User: The target is 3-demethoxyubiquinol 3-hydroxylase from Burkholderia mallei.

Target sequence: MVFDELITEFDRGLRSIAGVSRMSRPVPKPAAAAPAELSAAERKHAAGLMRVNHVGEVCAQALYQAQKLTTSSAGLKEMFEHAAREEEDHLAWTAHRLKDLDSRPSLLNPLWYAGALAIGVVAGRLGDKVSLGFMAETERQVESHLDGHLSELPAADAESRAIVEQMRADEVKHGKSATDAGGIELPMPARMLMRAASKVMTSTAYYL

Starting minibinder sequence: HLSPGERAAKKAEKDRRLNVTATILGIIEKGFKAAIASFEKGIKETGDKELAAYLKKIVKEDKKVLEEDVPAIAAEIKKIKAQ

Backbone model:
């Protein structure tokens, strides 16, 4: 059981790092055809934002995998597995868009994945209520981050916007699930630490 | 309304969470310093001016986190532990 889980999570992590992800849902499409092409500067900016989004999903994948490995609750393992599968969609969607923008995922994805996995293991060892609270806070911060990106994306970039909007909706649902399952509100220093780590991640991933 | 035993248990759990947070903060601080040093070496050694400019922007933001956010988190941990 635990050994099989480790193999499954290791394989999922390798696919995330290599930029190969399974997609269960099609790439979200805008309601209407995009009427305007993006300028070179707009494409580069959109690519930077989508690279940050992709890194966020690499990290989220690692965190959920770590939490699955550290909980003994079968119900929570299934919840984290479900969330991890949806994050694979997000990885695939953001990678697809990066390719369309003539760009690439972050060169530092192995580092992002390893760091998030370590943090997730630490959080999971503090118990299920803390682990769920960590999940809820992660989803809340990702939601806020995606909201910011909706305002910063080029106005003509309807394709990226459709992806970000669906990702935001999924993250809201994940955060609610964690809270409903008993996740606590993390202490303010922990939330501040998560924001500081996110700031370093986003400022770096935008370029690399 | 909590009994003395219940208050002691809540304080112990609070302190445990704060200690874990402080440990993670130390690890992350060391990682940020190592990343900055690596990027600064890259700035000096690269012939690619665009990459050097990107690394300079990244280093600037990372240093702000070390100078502002890390001490603020540490101060908040100390404040709550003293309560």
């Amino acid at each position: 059981m635990v050994f099989d889980e480790l193999i499954t999570e290791f394989d999922r992590g390798l696919r995330s790092i290599a930029g190969v992800s399974r997609m269960s849902r099609p790439v979200p499409k805008p309601a209407a055809a995009a009427p305007a092409e993006l300028s070179a500067a707009e494409r580069k900016h959109a690519a930077g934002l989508m690279r940050v989004n992709h890194v966020g999903e690499v990290c989220a994948q690692a965190l959920y995998q770590a939490q699955k490995l550290t909980t003994s609750s079968a119900g929570l393992k299934e919840m984290f597995e479900h969330a991890a599968r949806e994050e694979e969609d997000h990885l695939a969607w953001t990678a697809h868009r990066l390719k369309d923008l003539d760009s690439r995922p972050s060169l530092l994805n192995p580092l992002w994945y390893a760091g998030a996995l370590a943090i997730g293991v630490v959080a999971g060892r503090l118990g299920d209520k803390v682990s769920l609270g960590f999940m809820a806070e992660t989803e809340r911060q990702v939601e806020s981050h995606l909201d910011g990106h909706l305002s910063e994306l080029p106005a003509a970039d309807a394709e990226s916007r459709a992806i970000v909007e669906q990702m935001r909706a999924d993250e809201v649902k994940h955060g609610k699930s964690a809270t409903d399952a008993g996740g606590i509100e993390l202490p303010m220093p922990a939330r501040m630490l998560m924001r500081a780590a996110s700031k370093v991640m986003t400022s770096t991933a935008y370029y690399l | 309304h909590l009994s003395p035993g219940e208050r002691a248990a809540k304080k112990a759990e609070k302190d445990r969470r704060l200690n874990v947070t402080a440990t993670i903060l130390g690890i992350i601080e060391k990682g940020f310093k190592a990343a900055i040093a690596s990027f600064e070496k890259g700035i000096k050694e690269t012939g690619d001016k665009e990459l050097a400019a990107y690394l300079k922007k990244i280093v600037k933001e990372d240093k702000k986190v070390l100078e502002e956010d890390v001490p603020a988190i540490a101060a908040e941990i100390k404040k709550i532990k003293a309560q």

All structures and effects here come from computing and comparing predicted complexes, not from measurement.

What happens on changing the binder's phenylalanine 32 to leucine?

Expert: Phe32, in the binder's first helix, rests against the target's Val200. The mutation is expected to enhance affinity greatly, and this mutant becomes the parent sequence. Leu32 keeps that contact, while binder Ile73 loses touch with target Pro189. A smaller, nonaromatic side chain may fit more comfortably, though the contacts alone don't explain so large a gain.

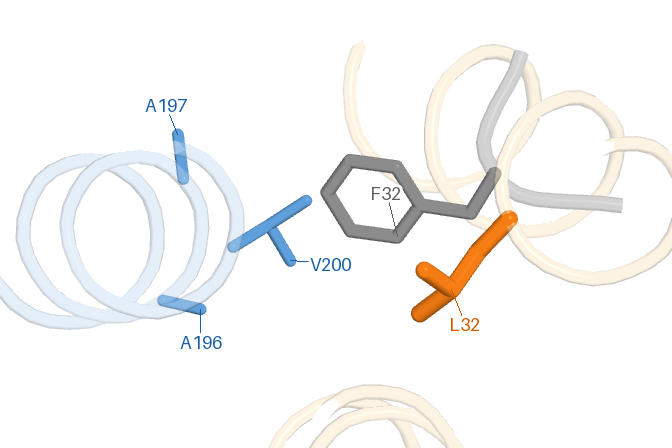
Binder phenylalanine 32 (gray) to leucine (orange), with target Ala196, Ala197 and Val200 in blue. Dashes in these pictures mark polar contacts in a single prediction; the text goes by what most predictions agree on, which may be fewer bonds.

User: What about tyrosine 54 to asparagine?

Expert: Tyr54, in the second helix, lies against target Tyr207. This is expected to help slightly, so Asn54 joins the parent sequence. It still meets Tyr207, suggesting that a small polar side chain is enough here.

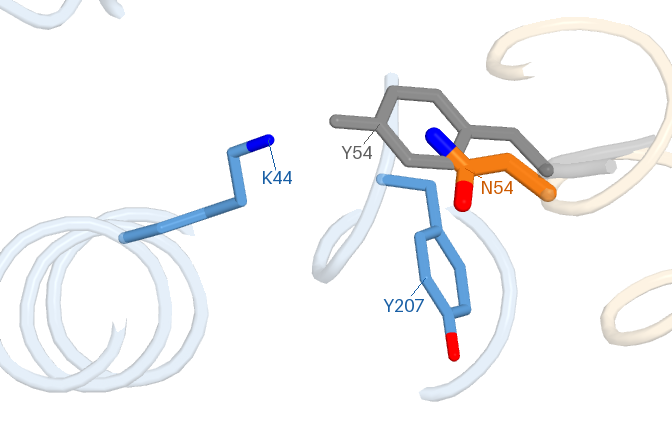
Tyrosine 54 to asparagine, with target Lys44 and Tyr207.

User: And isoleucine 80 to glutamate?

Expert: Ile80, near the end of the second helix, touches target Pro189. Predicted affinity hardly moves, and the parent sequence stays. Glu80 also touches Pro189, perhaps through the carbons of its side chain, and binder Leu18 picks up target Pro187.

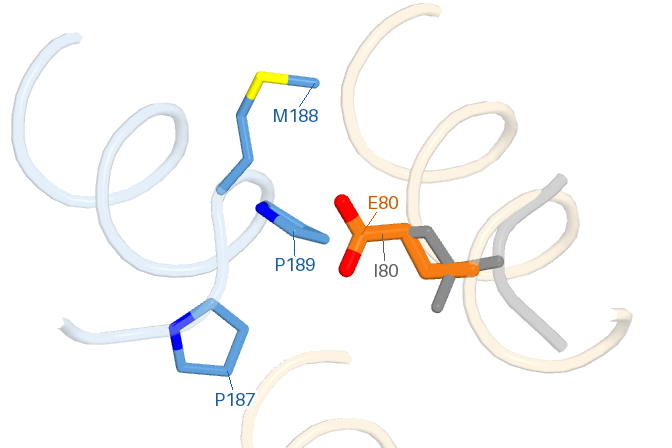
Isoleucine 80 to glutamate, with target Pro187, Met188 and Pro189.

User: How does lysine 57 to leucine fare?

Expert: Lys57, in the second helix, leans on target Tyr207. The mutation is expected to be neutral and is not kept. Leu57 meets the same ring, which either aliphatic chain can apparently cover. Binder Thr21 and Asp69 gain contacts with target Leu193 and Lys199, respectively, to no evident benefit.

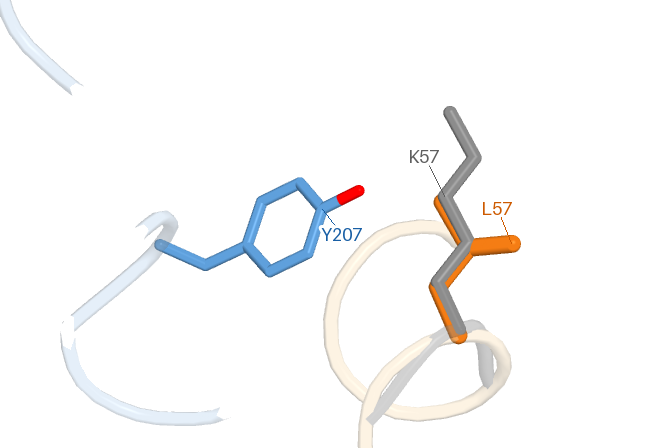
Lysine 57 to leucine, beside target Tyr207.

User: What about isoleucine 58 to tryptophan together with alanine 72 to leucine?

Expert: Both sit in the second helix, where Ile58 nestles among target Thr204, Tyr207 and Leu208, and Ala72 grazes target Met192. The pair is expected to hurt badly and is dropped. The binder can no longer be placed reliably, so its new contacts are unknown. Tryptophan may overfill a snug site, but neither mutation can be blamed individually.

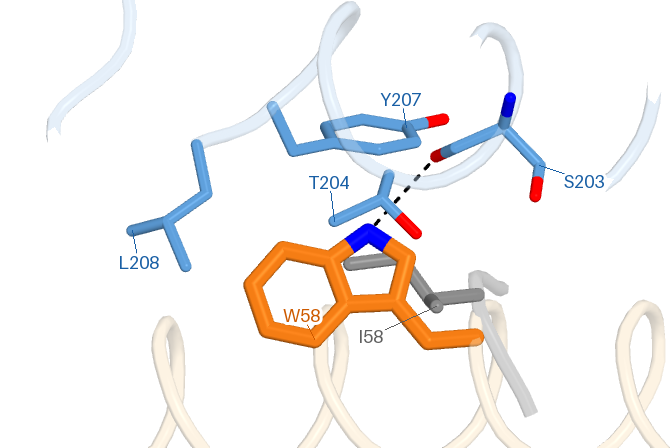
Isoleucine 58 to tryptophan, with target Ser203, Thr204, Tyr207 and Leu208.

User: And glycine 42 to glutamine with asparagine 54 to aspartate?

Expert: Gly42, in the first helix, has no consistent partner on the target, while Asn54 touches target Tyr207. No appreciable change is expected, and neither mutation is retained. Gln42 also finds no lasting contact, and Asp54 stays on Tyr207, which probably explains the similar result.

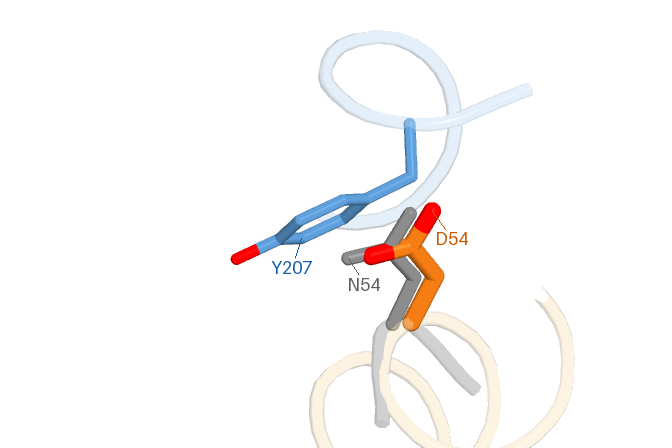
Asparagine 54 to aspartate, beside target Tyr207.

User: What if aspartate 69 to glutamate accompanies isoleucine 80 to glutamate?

Expert: Asp69, in the second helix, contacts target Ala196 and forms a salt bridge with target Lys199; Ile80 meets target Pro189. Affinity is expected to hold steady, so the parent sequence stands. The glutamates preserve these contacts, although binder Val65 loses Lys199. The salt bridge seems to accept either length of acidic side chain.

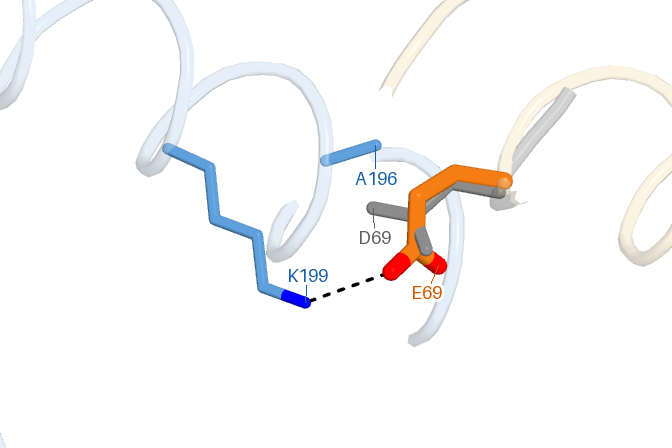
Aspartate 69 to glutamate, with target Ala196 and Lys199.

User: What does glutamate 76 to lysine do?

Expert: Glu76, in the second helix, lies across target Met188, Pro189 and Met192. The charge reversal is expected neither to help nor to hurt, and is left out. Lys76 keeps the same neighbours, and binder Thr21 gains target Leu193. Those neighbours are nonpolar, so the carbon chain probably matters more than its charge.

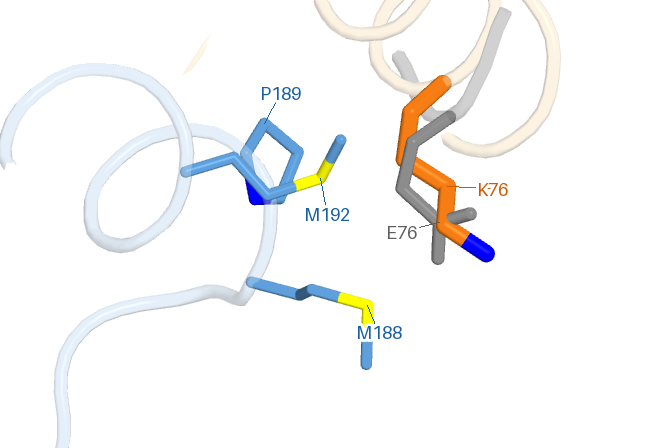
Glutamate 76 to lysine, with target Met188, Pro189 and Met192.

User: And asparagine 54 to aspartate by itself?

Expert: Asn54 sits against target Tyr207. This mutant is predicted to match the parent sequence, which is retained. Asp54 holds the ring contact, but binder Glu50 loses its salt bridge to target Lys44. Either small polar residue appears adequate, and that bridge may contribute little.

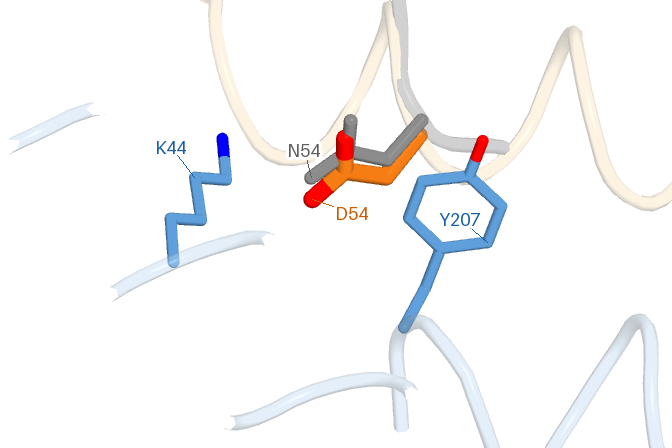
Asparagine 54 to aspartate, with target Lys44 and Tyr207.

User: How about isoleucine 73 to threonine?

Expert: Ile73, in the second helix, contacts target Met192 and Leu193. Little effect is expected, and isoleucine stays. Thr73 reaches both residues, perhaps because it is similarly branched. Elsewhere, binder Phe39, Leu55 and Val65 gain contacts with target Thr204, Leu208 and Ala196, respectively.

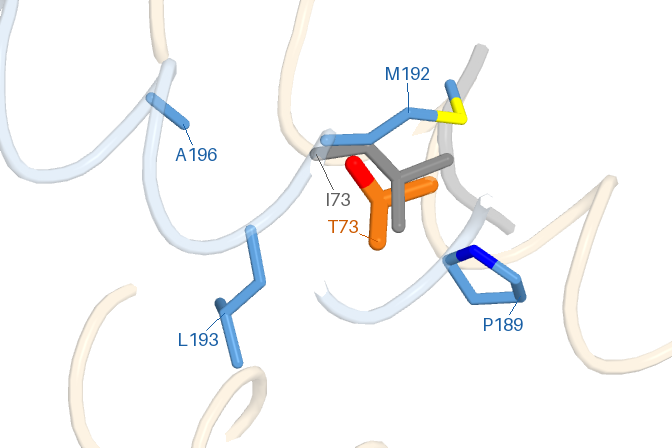
Isoleucine 73 to threonine, with target Pro189, Met192, Leu193 and Ala196.

User: What comes of threonine 21 to leucine?

Expert: Thr21, in the first helix, touches target Pro189. Predicted affinity is essentially unchanged, so the mutation is set aside. Leu21 spreads over target Pro189, Ala190 and Leu193, but binder Leu25 loses Leu193. The gain and loss may cancel.

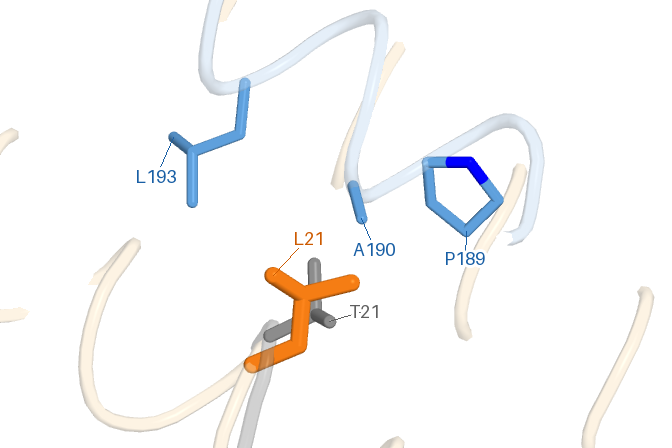
Threonine 21 to leucine, with target Pro189, Ala190 and Leu193.

User: And leucine 18 to tyrosine?

Expert: Leu18, in the first helix, only brushes target Pro189. The mutation is expected to reduce affinity and is discarded. Tyr18 presses against target Pro187 and Pro189, so the contacts don't explain the decline. Possibly the bulky ring or its hydroxyl is awkward to accommodate there.

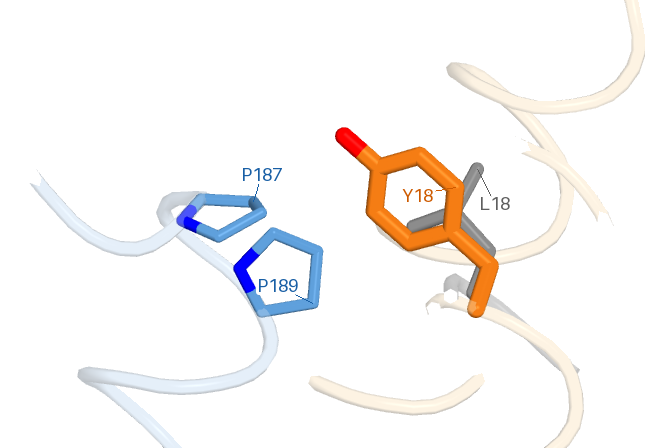
Leucine 18 to tyrosine, with target Pro187 and Pro189.

User: What about isoleucine 28 to tryptophan plus glutamate 61 to glutamine?

Expert: Ile28, in the first helix, meets target Leu193, and Glu61, in the second, meets target Ser203. Together the mutations are expected to make little difference, and neither is adopted. Trp28 covers target Leu193, Ala196, Ala197 and Val200, while Gln61 remains on Ser203. There seems to be room for a large ring, but the wider contact brings no net benefit in this pairing.

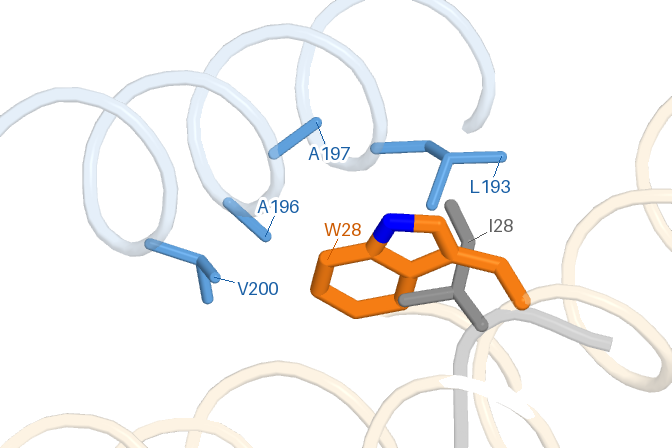
Isoleucine 28 to tryptophan, with target Leu193, Ala196, Ala197 and Val200.

User: How does aspartate 62 to serine compare?

Expert: Asp62, in the second helix, skims target Val200, Ser203 and Thr204. The expected effect is negligible, leaving the parent sequence as it is. Ser62 makes no persistent target contact, which suggests those glancing touches add little.

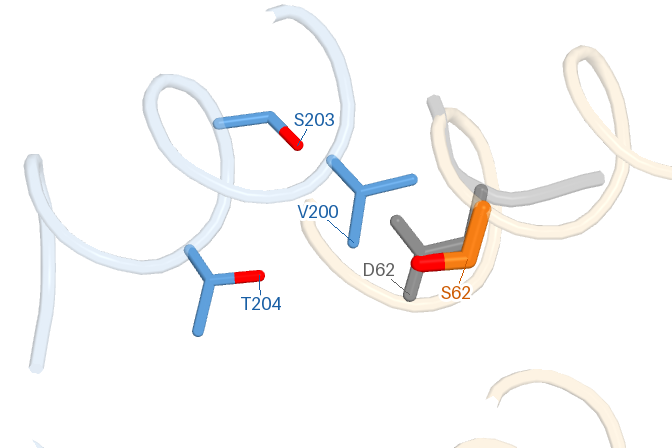
Aspartate 62 to serine, with target Val200, Ser203 and Thr204.

User: And arginine 17 to isoleucine with isoleucine 80 to glutamate?

Expert: Arg17, in the first helix, rests on target Val130, and Ile80 on target Pro189. The pair is expected to enhance affinity slightly, and both mutations enter the parent sequence. Ile17 keeps Val130 and adds Pro187 in a target loop, while Glu80 stays on Pro189. Binder Val20 gains target Val122, and binder Thr21 gains target Leu193. Since Glu80 alone is neutral, the benefit probably comes from Ile17 suiting its nonpolar surroundings.

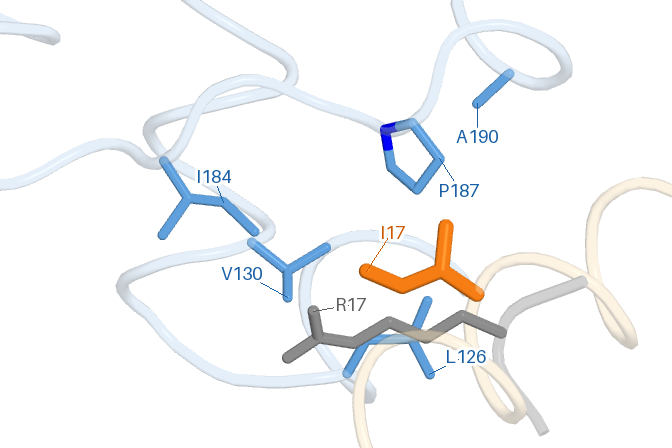
Arginine 17 to isoleucine, with target Leu126, Val130, Ile184, Pro187 and Ala190.

User: Which design ranks best overall?

Expert: The mutant carrying Ile17, Leu32, Asn54 and Glu80. Its interface is confidently modelled, and it is predicted to bind far better than the starting design.

Its sequence is: HLSPGERAAKKAEKDRILNVTATILGIIEKGLKAAIASFEKGIKETGDKELAANLKKIVKEDKKVLEEDVPAIAAEIKKEKAQ

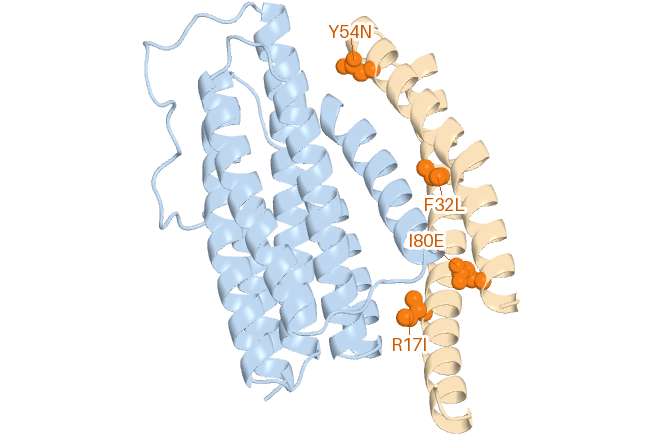
The final complex, with the target pale blue, the binder pale orange and side chains that differ from the start as orange spheres.

User: What does this target want from a binder?

Expert: The predictions favor two helices laying mostly aliphatic side chains on a largely nonpolar, helical surface. The strongest preference is for leucine over phenylalanine at binder position 32, against target Val200. Binder Ile24, Leu25, Ile28 and Ile73 gather around target Leu193, and Ile58 sits among target Thr204, Tyr207 and Leu208.

Weaker preferences are for a small polar residue at binder position 54 and, probably, a branched hydrophobic one at 17. Either acidic residue at 69 pairs with target Lys199, while positions 57, 76 and 80 tolerate changes in charge.

The predictions argue against tyrosine at 18 and against combining tryptophan at 58 with leucine at 72. They appear to reward fit over bulk, since enlarging a side chain to touch more of the target brings no expected gain in these mutants.